# Side-chain replacements in a minibinder against a cyanobacterial protein

The target was a putative restriction endonuclease domain-containing protein from Cyanobacteriota, possibly just one domain of it.

Target sequence: MPDSSSIATSLDTFLKQPNIEASPAWELINEQAQQKPMPTLYHSRLQRNLVNWINQHTTDYEAIQELRCLVAPFSPVPDISVIALGRLPESDGPFMGAPDWLIEIRSPDQNVLDLQTKILHCLSHDTQLAWLIDLQKKQVWVWQGKSLPLIYADQQVLPTLIGVPGLAVVTLMEMTPARGQARGFSSSG

Starting 65-residue minibinder: SVIIVEKFEDLIKALQSDEEEQLLRLPVEIYRLLPHVLPDDQTAEKVKREGDYVYVRVINERVSR

A model of the two together, with the target as the first chain:
């Protein structure tokens, strides 16, 4: 019954609802439809700048913002999904599966357990690497596959997918105030 | 009875429980992560350590006193 929050919603039923691609988008996590929090300025800047940075530093993957992923029985919409080019379909639509590298930016009001649940579900499917960026604590939780998460801070270099350069946490955090001027890069380097 | 936590996701599932009180057995490496994921409305008390495991009582403060 859609009038009770205690009643589970199936993936098929959820995907038919007309407003799930609102701004912010709706997600299906643990059979509960949940709207993503509205991003703040720094969240939005970090998301844009990080997507640009990743795409400028790899030819094997694509970083994509706010892509609906279908990871039955969940339908997450990660802040950033990084997906091997060979996995991307030629047709338009949501992505079937979990991204190779999932990146979540924690909002101050967001329930930490809900984010953890979303990330752990993706890791149990196709996801090889997950980052949970905590802007308030200036820390990044990193899962490499099924390993326990490690918490990175300061000058520690974050694990990335093979072929993408390492990125220090302080450098990542500098992306929050940056206005995001475009930078040309040669992919030869 | 004791809830056996073997993996990090077992801890996350336990913390999402509506139970007023839970006794968890955590591997030491997972116990060290507990302060980072413990909700503000829950408290955790170390009961004892036995080898590579720590027994923790988690109290859900949402329940009225």
């Amino acid at each position: 019954m859609p009038d009770s929050s205690s009643i589970a919603t199936s993936l098929d039923t959820f995907l038919k609802q007309p407003n799930i691609e609102a701004s912010p988008a709706w997600e299906l996590i643990n059979e509960q439809a949940q709207q993503k929090p509205m991003p703040t300025l720094y969240h939005s800047r970090l998301q844009r700048n990080l997507v640009n940075w990743i795409n400028q530093h790899t030819t094997d993957y694509e970083a994509i913002q706010e892509l609906r992923c279908l990871v039955a029985p969940f339908s997450p919409v990660p802040d950033i999904s990084v997906i091997a080019l060979g996995r991307l379909p030629e047709s338009d639509g949501p992505f079937m599966g979990a991204p190779d590298w999932l990146i979540e930016i924690r909002s101050p009001d967001q329930n930490v357990l809900d984010l953890q649940t979303k990330i752990l579900h993706c890791l149990s499917h196709d996801t090889q690497l997950a980052w949970l960026i905590d802007l308030q604590k200036k820390q990044v939780w990193v899962w490499q596959g099924k390993s326990l998460p490690l918490i990175y801070a300061d000058q520690q270099v974050l694990p990335t997918l093979i072929g993408v350069p390492g990125l220090a946490v302080v450098t990542l955090m500098e992306m929050t105030p940056a206005r995001g001027q475009a930078r040309g890069f040669s992919s030869s380097g | 009875s004791v809830i056996i936590v073997e993996k990090f996701e077992d801890l996350i599932k336990a913390l999402q429980s509506d139970e007023e009180e839970q006794l968890l057995r955590l591997p030491v490496e997972i116990y060290r992560l507990l302060p980072h994921v413990l909700p503000d409305d829950q408290t955790a008390e170390k009961v004892k350590r036995e080898g590579d495991y720590v027994y923790v009582r988690v109290i859900n403060e949402r329940v009225s006193r």

The target's site combined helical residues, including Leu113, Gln116, Thr117 and Leu120, with the strand residues Trp141, Trp143 and Ile151 and a loop from Gly145 to Pro149. The binder faced it mainly with two helices. All effects on binding described here, like the structures, came from computation rather than experiment. Every replacement was in the binder.

## Design 1: Phe8Ser

Phe8, in the binder's first helix, lay against the target's Gln116, Leu120, Trp141, Trp143 and Pro149. With serine there, the design was predicted to bind far more weakly than the start, which was retained. No reliable pose emerged, probably because serine was too small and polar to cover this largely hydrophobic patch.

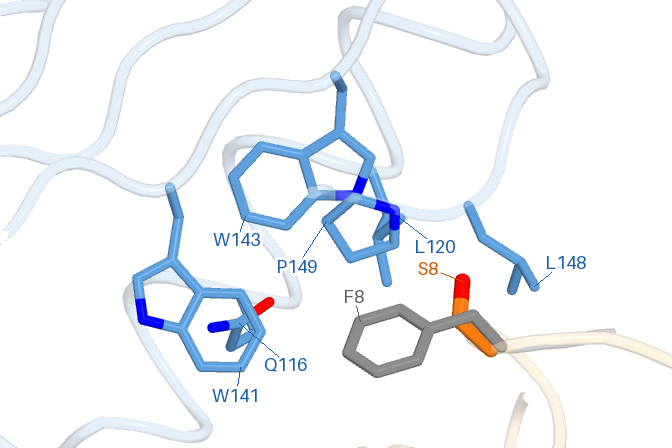
Phe8Ser laid onto the earlier pose, with the old side chain gray, the new one orange and target residues, including Leu120, Trp141 and Trp143, blue. Throughout, dashed lines are the polar contacts of just the one model drawn; only those that persist from model to model count as bonds in the text.

## Design 2: Ile12Ser, Ile30Lys, Leu33Tyr

Ile12, in the first helix, touched the target's Leu113, Gln116 and Leu120, while Ile30 and Leu33, in the second, met Leu148 and Pro149 respectively. This combination was a much poorer predicted binder and was dropped. It could not be placed confidently. Adding polarity at hydrophobic contacts was a plausible cause, though no single replacement could be blamed.

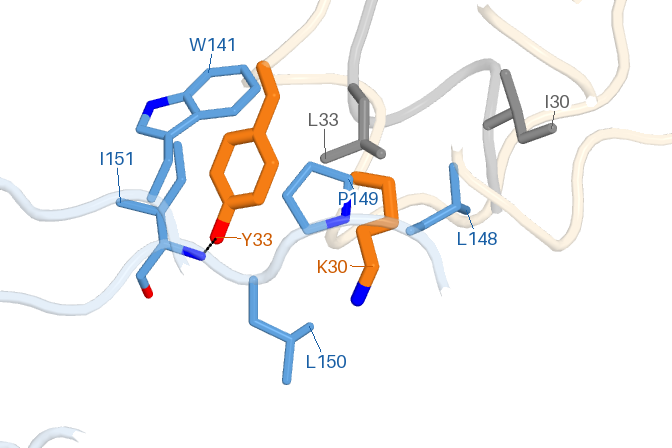
Leu33Tyr and Ile30Lys beside target residues including Trp141, Leu148 and Pro149.

## Design 3: Ile12Thr

Only Ile12 changed, at its contact with the target's Leu113, Gln116 and Leu120. Threonine was expected to reduce affinity sharply, so the starting design stayed. The pose was uncertain. Threonine branches like isoleucine but is shorter and carries a hydroxyl, suggesting that this position needed nonpolar bulk.

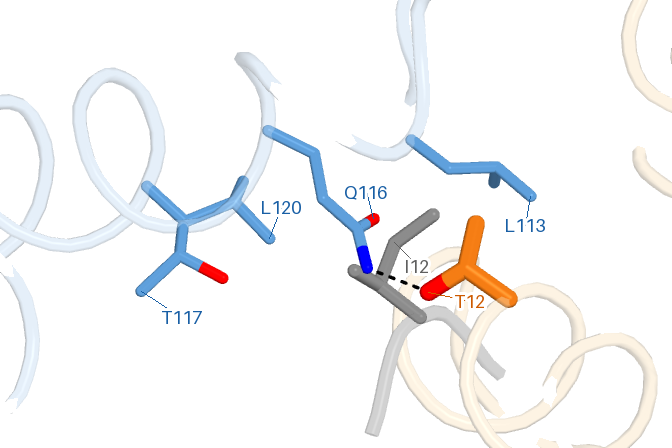
Ile12Thr with the target's Leu113, Gln116, Thr117 and Leu120.

## Design 4: Phe8Tyr

This replacement added a hydroxyl to the ring lying among the target's Gln116, Leu120, Trp141, Trp143 and Pro149. The design was predicted to bind more tightly and became the best design so far. Tyr8 hydrogen-bonded to Gln116 and kept most of the packing, exchanging Trp141 for Leu148. The gain likely came from adding a polar bond while preserving the aromatic ring.

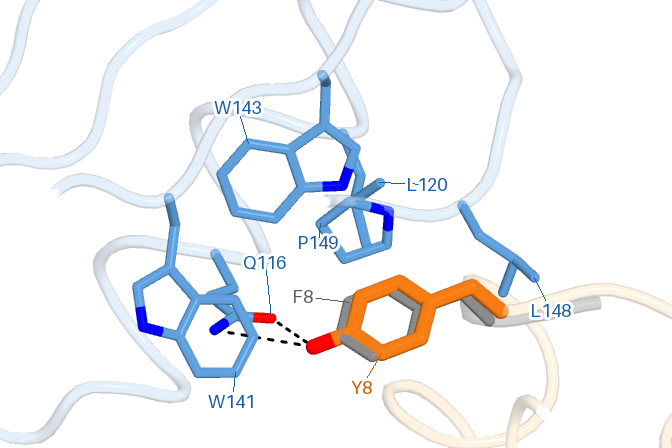
Phe8Tyr among target residues including Gln116, Leu120 and Leu148.

## Design 5: Ile12Met, Gln16Met, Glu29Leu, Leu33Phe

Ile12 sat against the target's helical leucines, and Gln16 touched Leu113 and hydrogen-bonded to Thr117. In the second helix, Glu29 met the target's Leu148, and Leu33 its Trp141 and Pro149. The design was predicted to bind far worse and was set aside. No dependable pose was found. Methionine's inability to reproduce glutamine's hydrogen bond may have contributed, as may the altered shapes elsewhere.

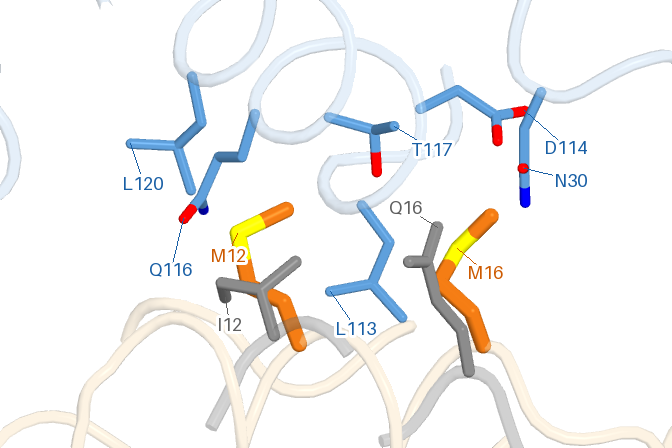
Ile12Met and Gln16Met near target residues including Leu113, Thr117 and Leu120.

## Design 6: Asp10Arg, Ile30Val, Ser64Ala

Ile30 rested on the target's Leu148, whereas Asp10, in the first helix, and Ser64, near the C-terminus, made no lasting contact. Together the replacements were expected to enhance affinity, and all were carried forward.

Val30 only grazed Leu148, and Arg10 and Ala64 stayed out of the interface. However, the binder's Ile4 now reached Leu148, and its Val5 reached Lys146 and Ser147. Tyr8 lost packing against the target's Gln116 and Trp143, and Glu29 drew back from Leu148. A small shift of the first helix toward the target's loop might explain the gain, but which replacement caused it was unclear.

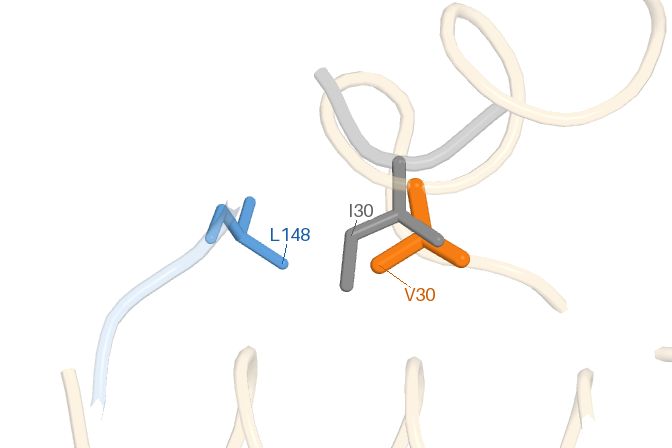
Ile30Val beside the target's Leu148.

## Design 7: Val2Ile

Val2, in the N-terminal loop, had no persistent partner on the target. With isoleucine, the design was predicted to bind about as well as design 6, which was kept. The larger side chain found no partner either.

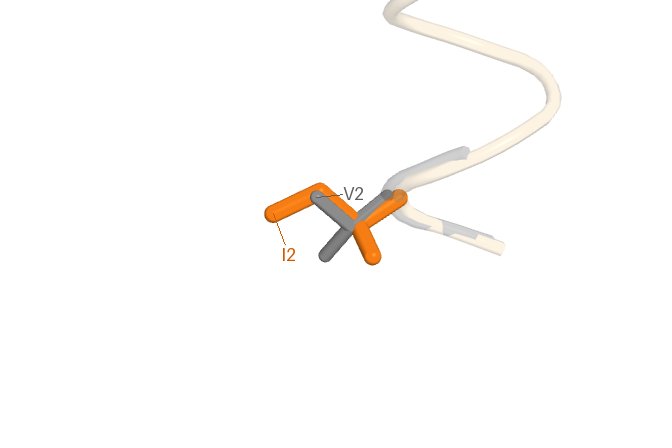
Val2Ile, with no target residue close enough to draw.

## Design 8: Arg65Gln

Arg65, the binder's C-terminal residue, lay outside the interface. Glutamine left predicted affinity essentially unchanged and was not adopted. It too made no regular contact, so the charge here probably mattered little.

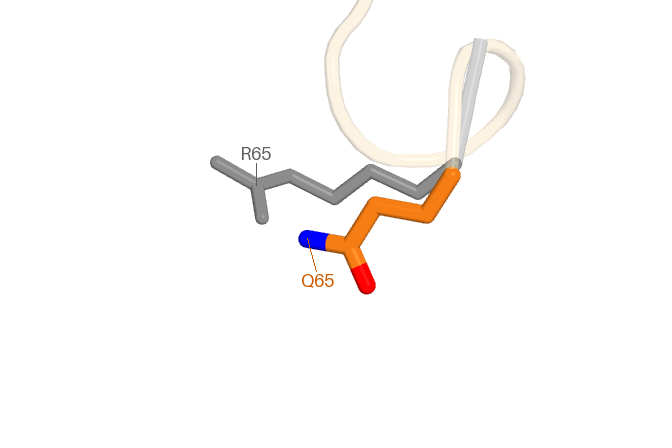
Arg65Gln, with no target residue nearby.

## Design 9: Leu15Tyr

Leu15, in the first helix, leaned on the target's Leu113. The tyrosine variant was expected to be a much weaker binder and was discarded. Its placement was unreliable. The larger, rigid ring may not have fitted where two leucines had met.

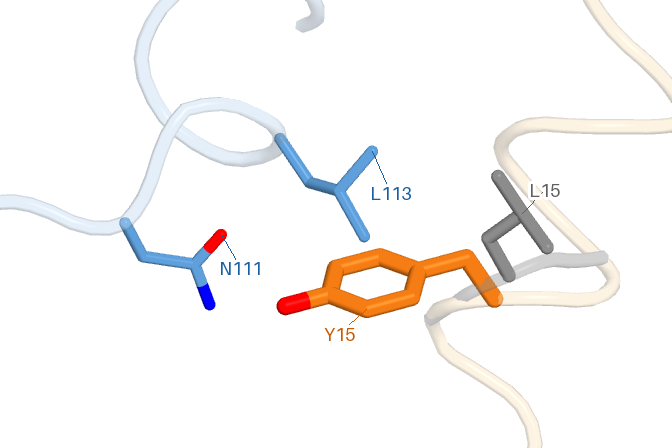
Leu15Tyr laid onto the earlier pose, beside the target's Asn111 and Leu113.

## Design 10: Ile12Met, Leu33Asn, Pro39His

Ile12 touched the target's Leu113, Gln116 and Leu120, Leu33 its Trp141, Leu148 and Pro149, and the loop residue Pro39 its Leu113. Predicted to bind far more weakly, this design did not displace design 6. It had no convincing pose. A polar asparagine facing nonpolar groups was one possible cause, and a more flexible side chain at position 12 another.

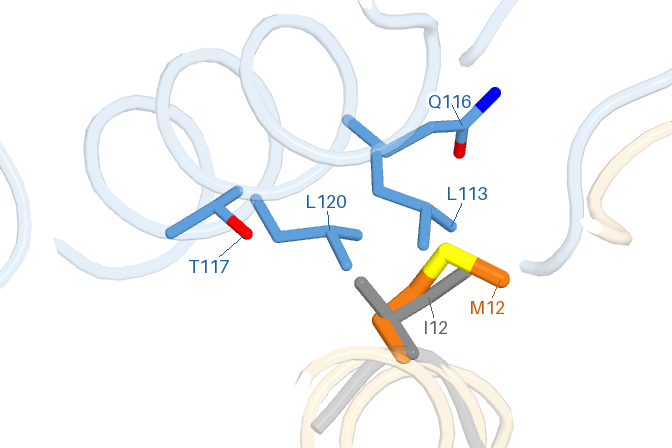
Ile12Met laid onto the earlier pose, with the target's Leu113, Gln116, Thr117 and Leu120.

## Design 11: Tyr8Phe, Val30Leu, Leu33Ile

Tyr8 hydrogen-bonded to the target's Gln116, Val30 brushed its Leu148, and Leu33 spanned its Trp141, Leu148 and Pro149. The result was a far poorer predicted binder and was not kept. Phe8 retained the ring's packing without the hydrogen bond, and Leu30 settled against Leu148. Ile33 missed Pro149, and the binder's Ile12 lost Leu120. These losses plausibly outweighed the fuller contact at position 30.

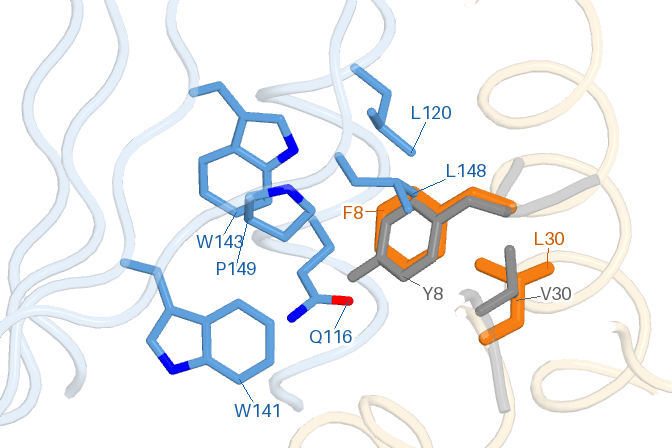
Tyr8Phe and Val30Leu with target residues including Gln116, Leu120 and Leu148.

## Design 12: Gln16Phe

In the best design so far, Gln16 touched the target's Leu113 and hydrogen-bonded to Asp114 and Thr117. Phenylalanine was expected to reduce affinity greatly, so glutamine stayed. The complex could not be modelled with confidence. A bulky ring unable to make those hydrogen bonds probably suited this polar spot poorly.

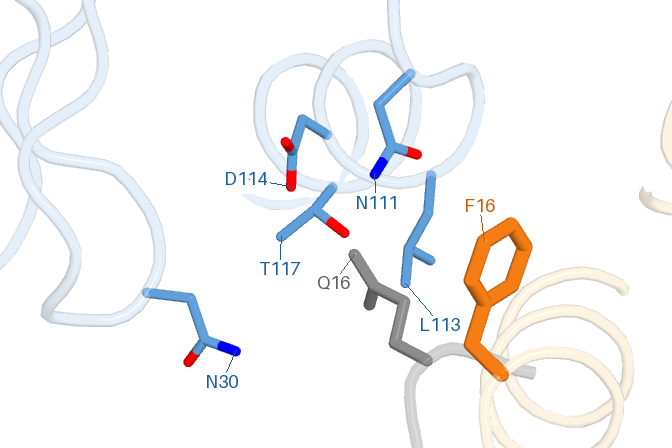
Gln16Phe near target residues including Leu113, Asp114 and Thr117.

## Design 13: Glu29Trp, Leu33Ile, Pro39Val

Glu29 scarcely reached the target's Leu148, Leu33 covered its Trp141, Leu148 and Pro149, and Pro39 met its Leu113. The design was predicted to bind much worse, leaving design 6 in place.

Trp29 lay against Leu148, Val39 kept Leu113, and Ile33 held only Trp141. The binder's Tyr8 regained packing against Gln116, but its Ile4 and Val5 lost the target's loop. Either tryptophan's bulk or isoleucine's different branching could have disturbed the fit there.

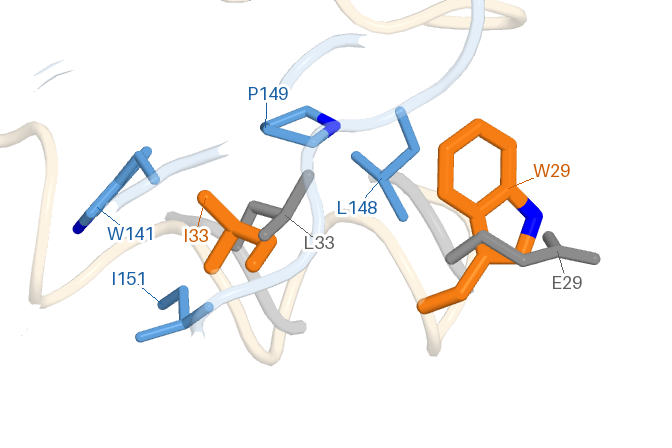
Leu33Ile and Glu29Trp with the target's Trp141, Leu148, Pro149 and Ile151.

## Design 14: Ser1Gly, Val5Leu, Lys7His, His36Tyr

Val5, in the first helix, touched the target's Lys146 and Ser147, and His36, in the second, its Trp141 and Ile151. Ser1 and Lys7 had no stable contacts. This design was expected to be a stronger binder and became the best design so far.

Leu5 kept Lys146, left Ser147 and reached the target's Leu120 and Leu123. Tyr36 kept histidine's partners, while Gly1 and His7 remained uninvolved. The binder's Ile3, Tyr8 and Val30 gained packing against Lys146, Gln116 and Leu148 respectively, and Ile12 lost Gln116. Leucine's longer hydrophobic reach was a likely contributor, although it was not tested alone.

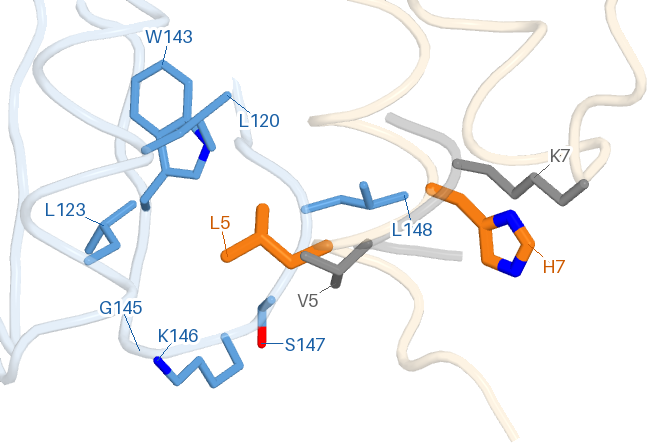
Val5Leu and Lys7His with target residues including Leu120, Leu123 and Lys146.

## Design 15: Ile12Glu, Val30Asn, Tyr36Val, Val37Ile

Ile12 contacted the target's Leu113 and Leu120, Val30 its Leu148, Tyr36 its Trp141 and Ile151, and Val37 its Trp141. The combination was predicted to bind far more weakly than design 14 and was rejected. No trustworthy pose resulted. Placing a charge and an amide against leucines was probably costly, and losing the ring at position 36 may have added to that.

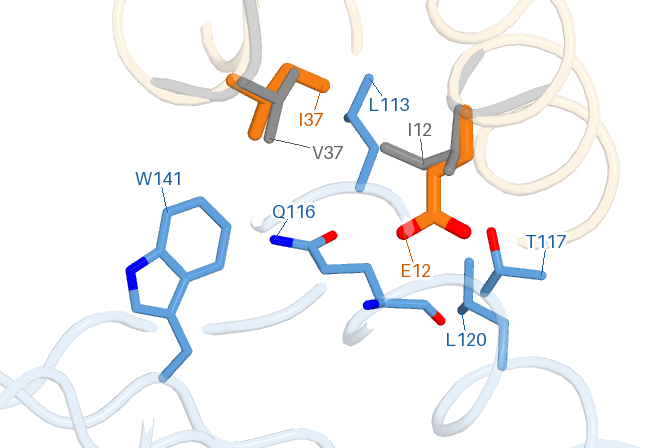
Ile12Glu and Val37Ile laid onto the earlier pose, near target residues including Leu113, Leu120 and Trp141.

## Design 16: Arg32Glu, Arg49Gln, Val58Ile

Arg32, in the second helix, and the strand residues Arg49 and Val58 made no sustained contact with the target. Predicted binding was about the same, and design 14 was retained. The new side chains also stayed outside the interface, which probably explained why even a charge reversal was tolerated.

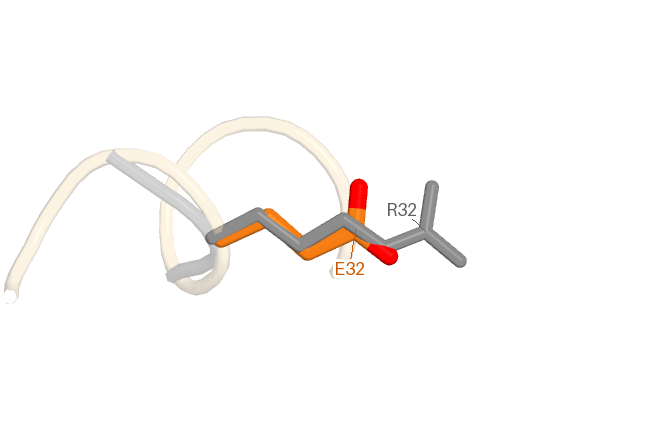
Arg32Glu, with no target residue within drawing range.

## The final design

Design 14 was the best overall and was predicted to bind far better than the start. It carried Ser1Gly, Val5Leu, Lys7His, Phe8Tyr, Asp10Arg, Ile30Val, His36Tyr and Ser64Ala, and its interface was modelled with confidence.

Final sequence: GVIILEHYERLIKALQSDEEEQLLRLPVEVYRLLPYVLPDDQTAEKVKREGDYVYVRVINERVAR

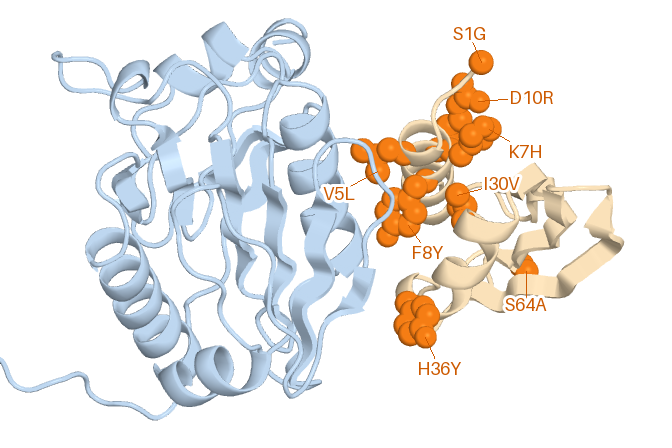
The final complex, with the target pale blue, the binder pale orange and side chains that differ from the start as orange spheres.

## What the target wanted from a binder

The predictions favored a first helix that combined hydrophobic packing with specific hydrogen bonds. Single replacements gave the clearest support: tyrosine at binder position 8, bonding to the target's Gln116; isoleucine at 12, against Leu113 and Leu120; leucine at 15, on Leu113; and glutamine at 16, bonding to Asp114 and Thr117.

Grouped replacements gave more tentative support to leucine at binder position 5, reaching Leu120 and Leu123, and to a largely nonpolar second-helix face. There, Val30 and Leu33 covered the target's Leu148 and Pro149, while Tyr36 and Val37 met Trp141. Every design that replaced Leu33 was a much poorer predicted binder, though each had other changes too.

The predictions argued against removing the ring at position 8, adding polarity at 12, or putting aromatic rings at 15 or 16. Designs that changed only residues outside the interface offered no predicted gain.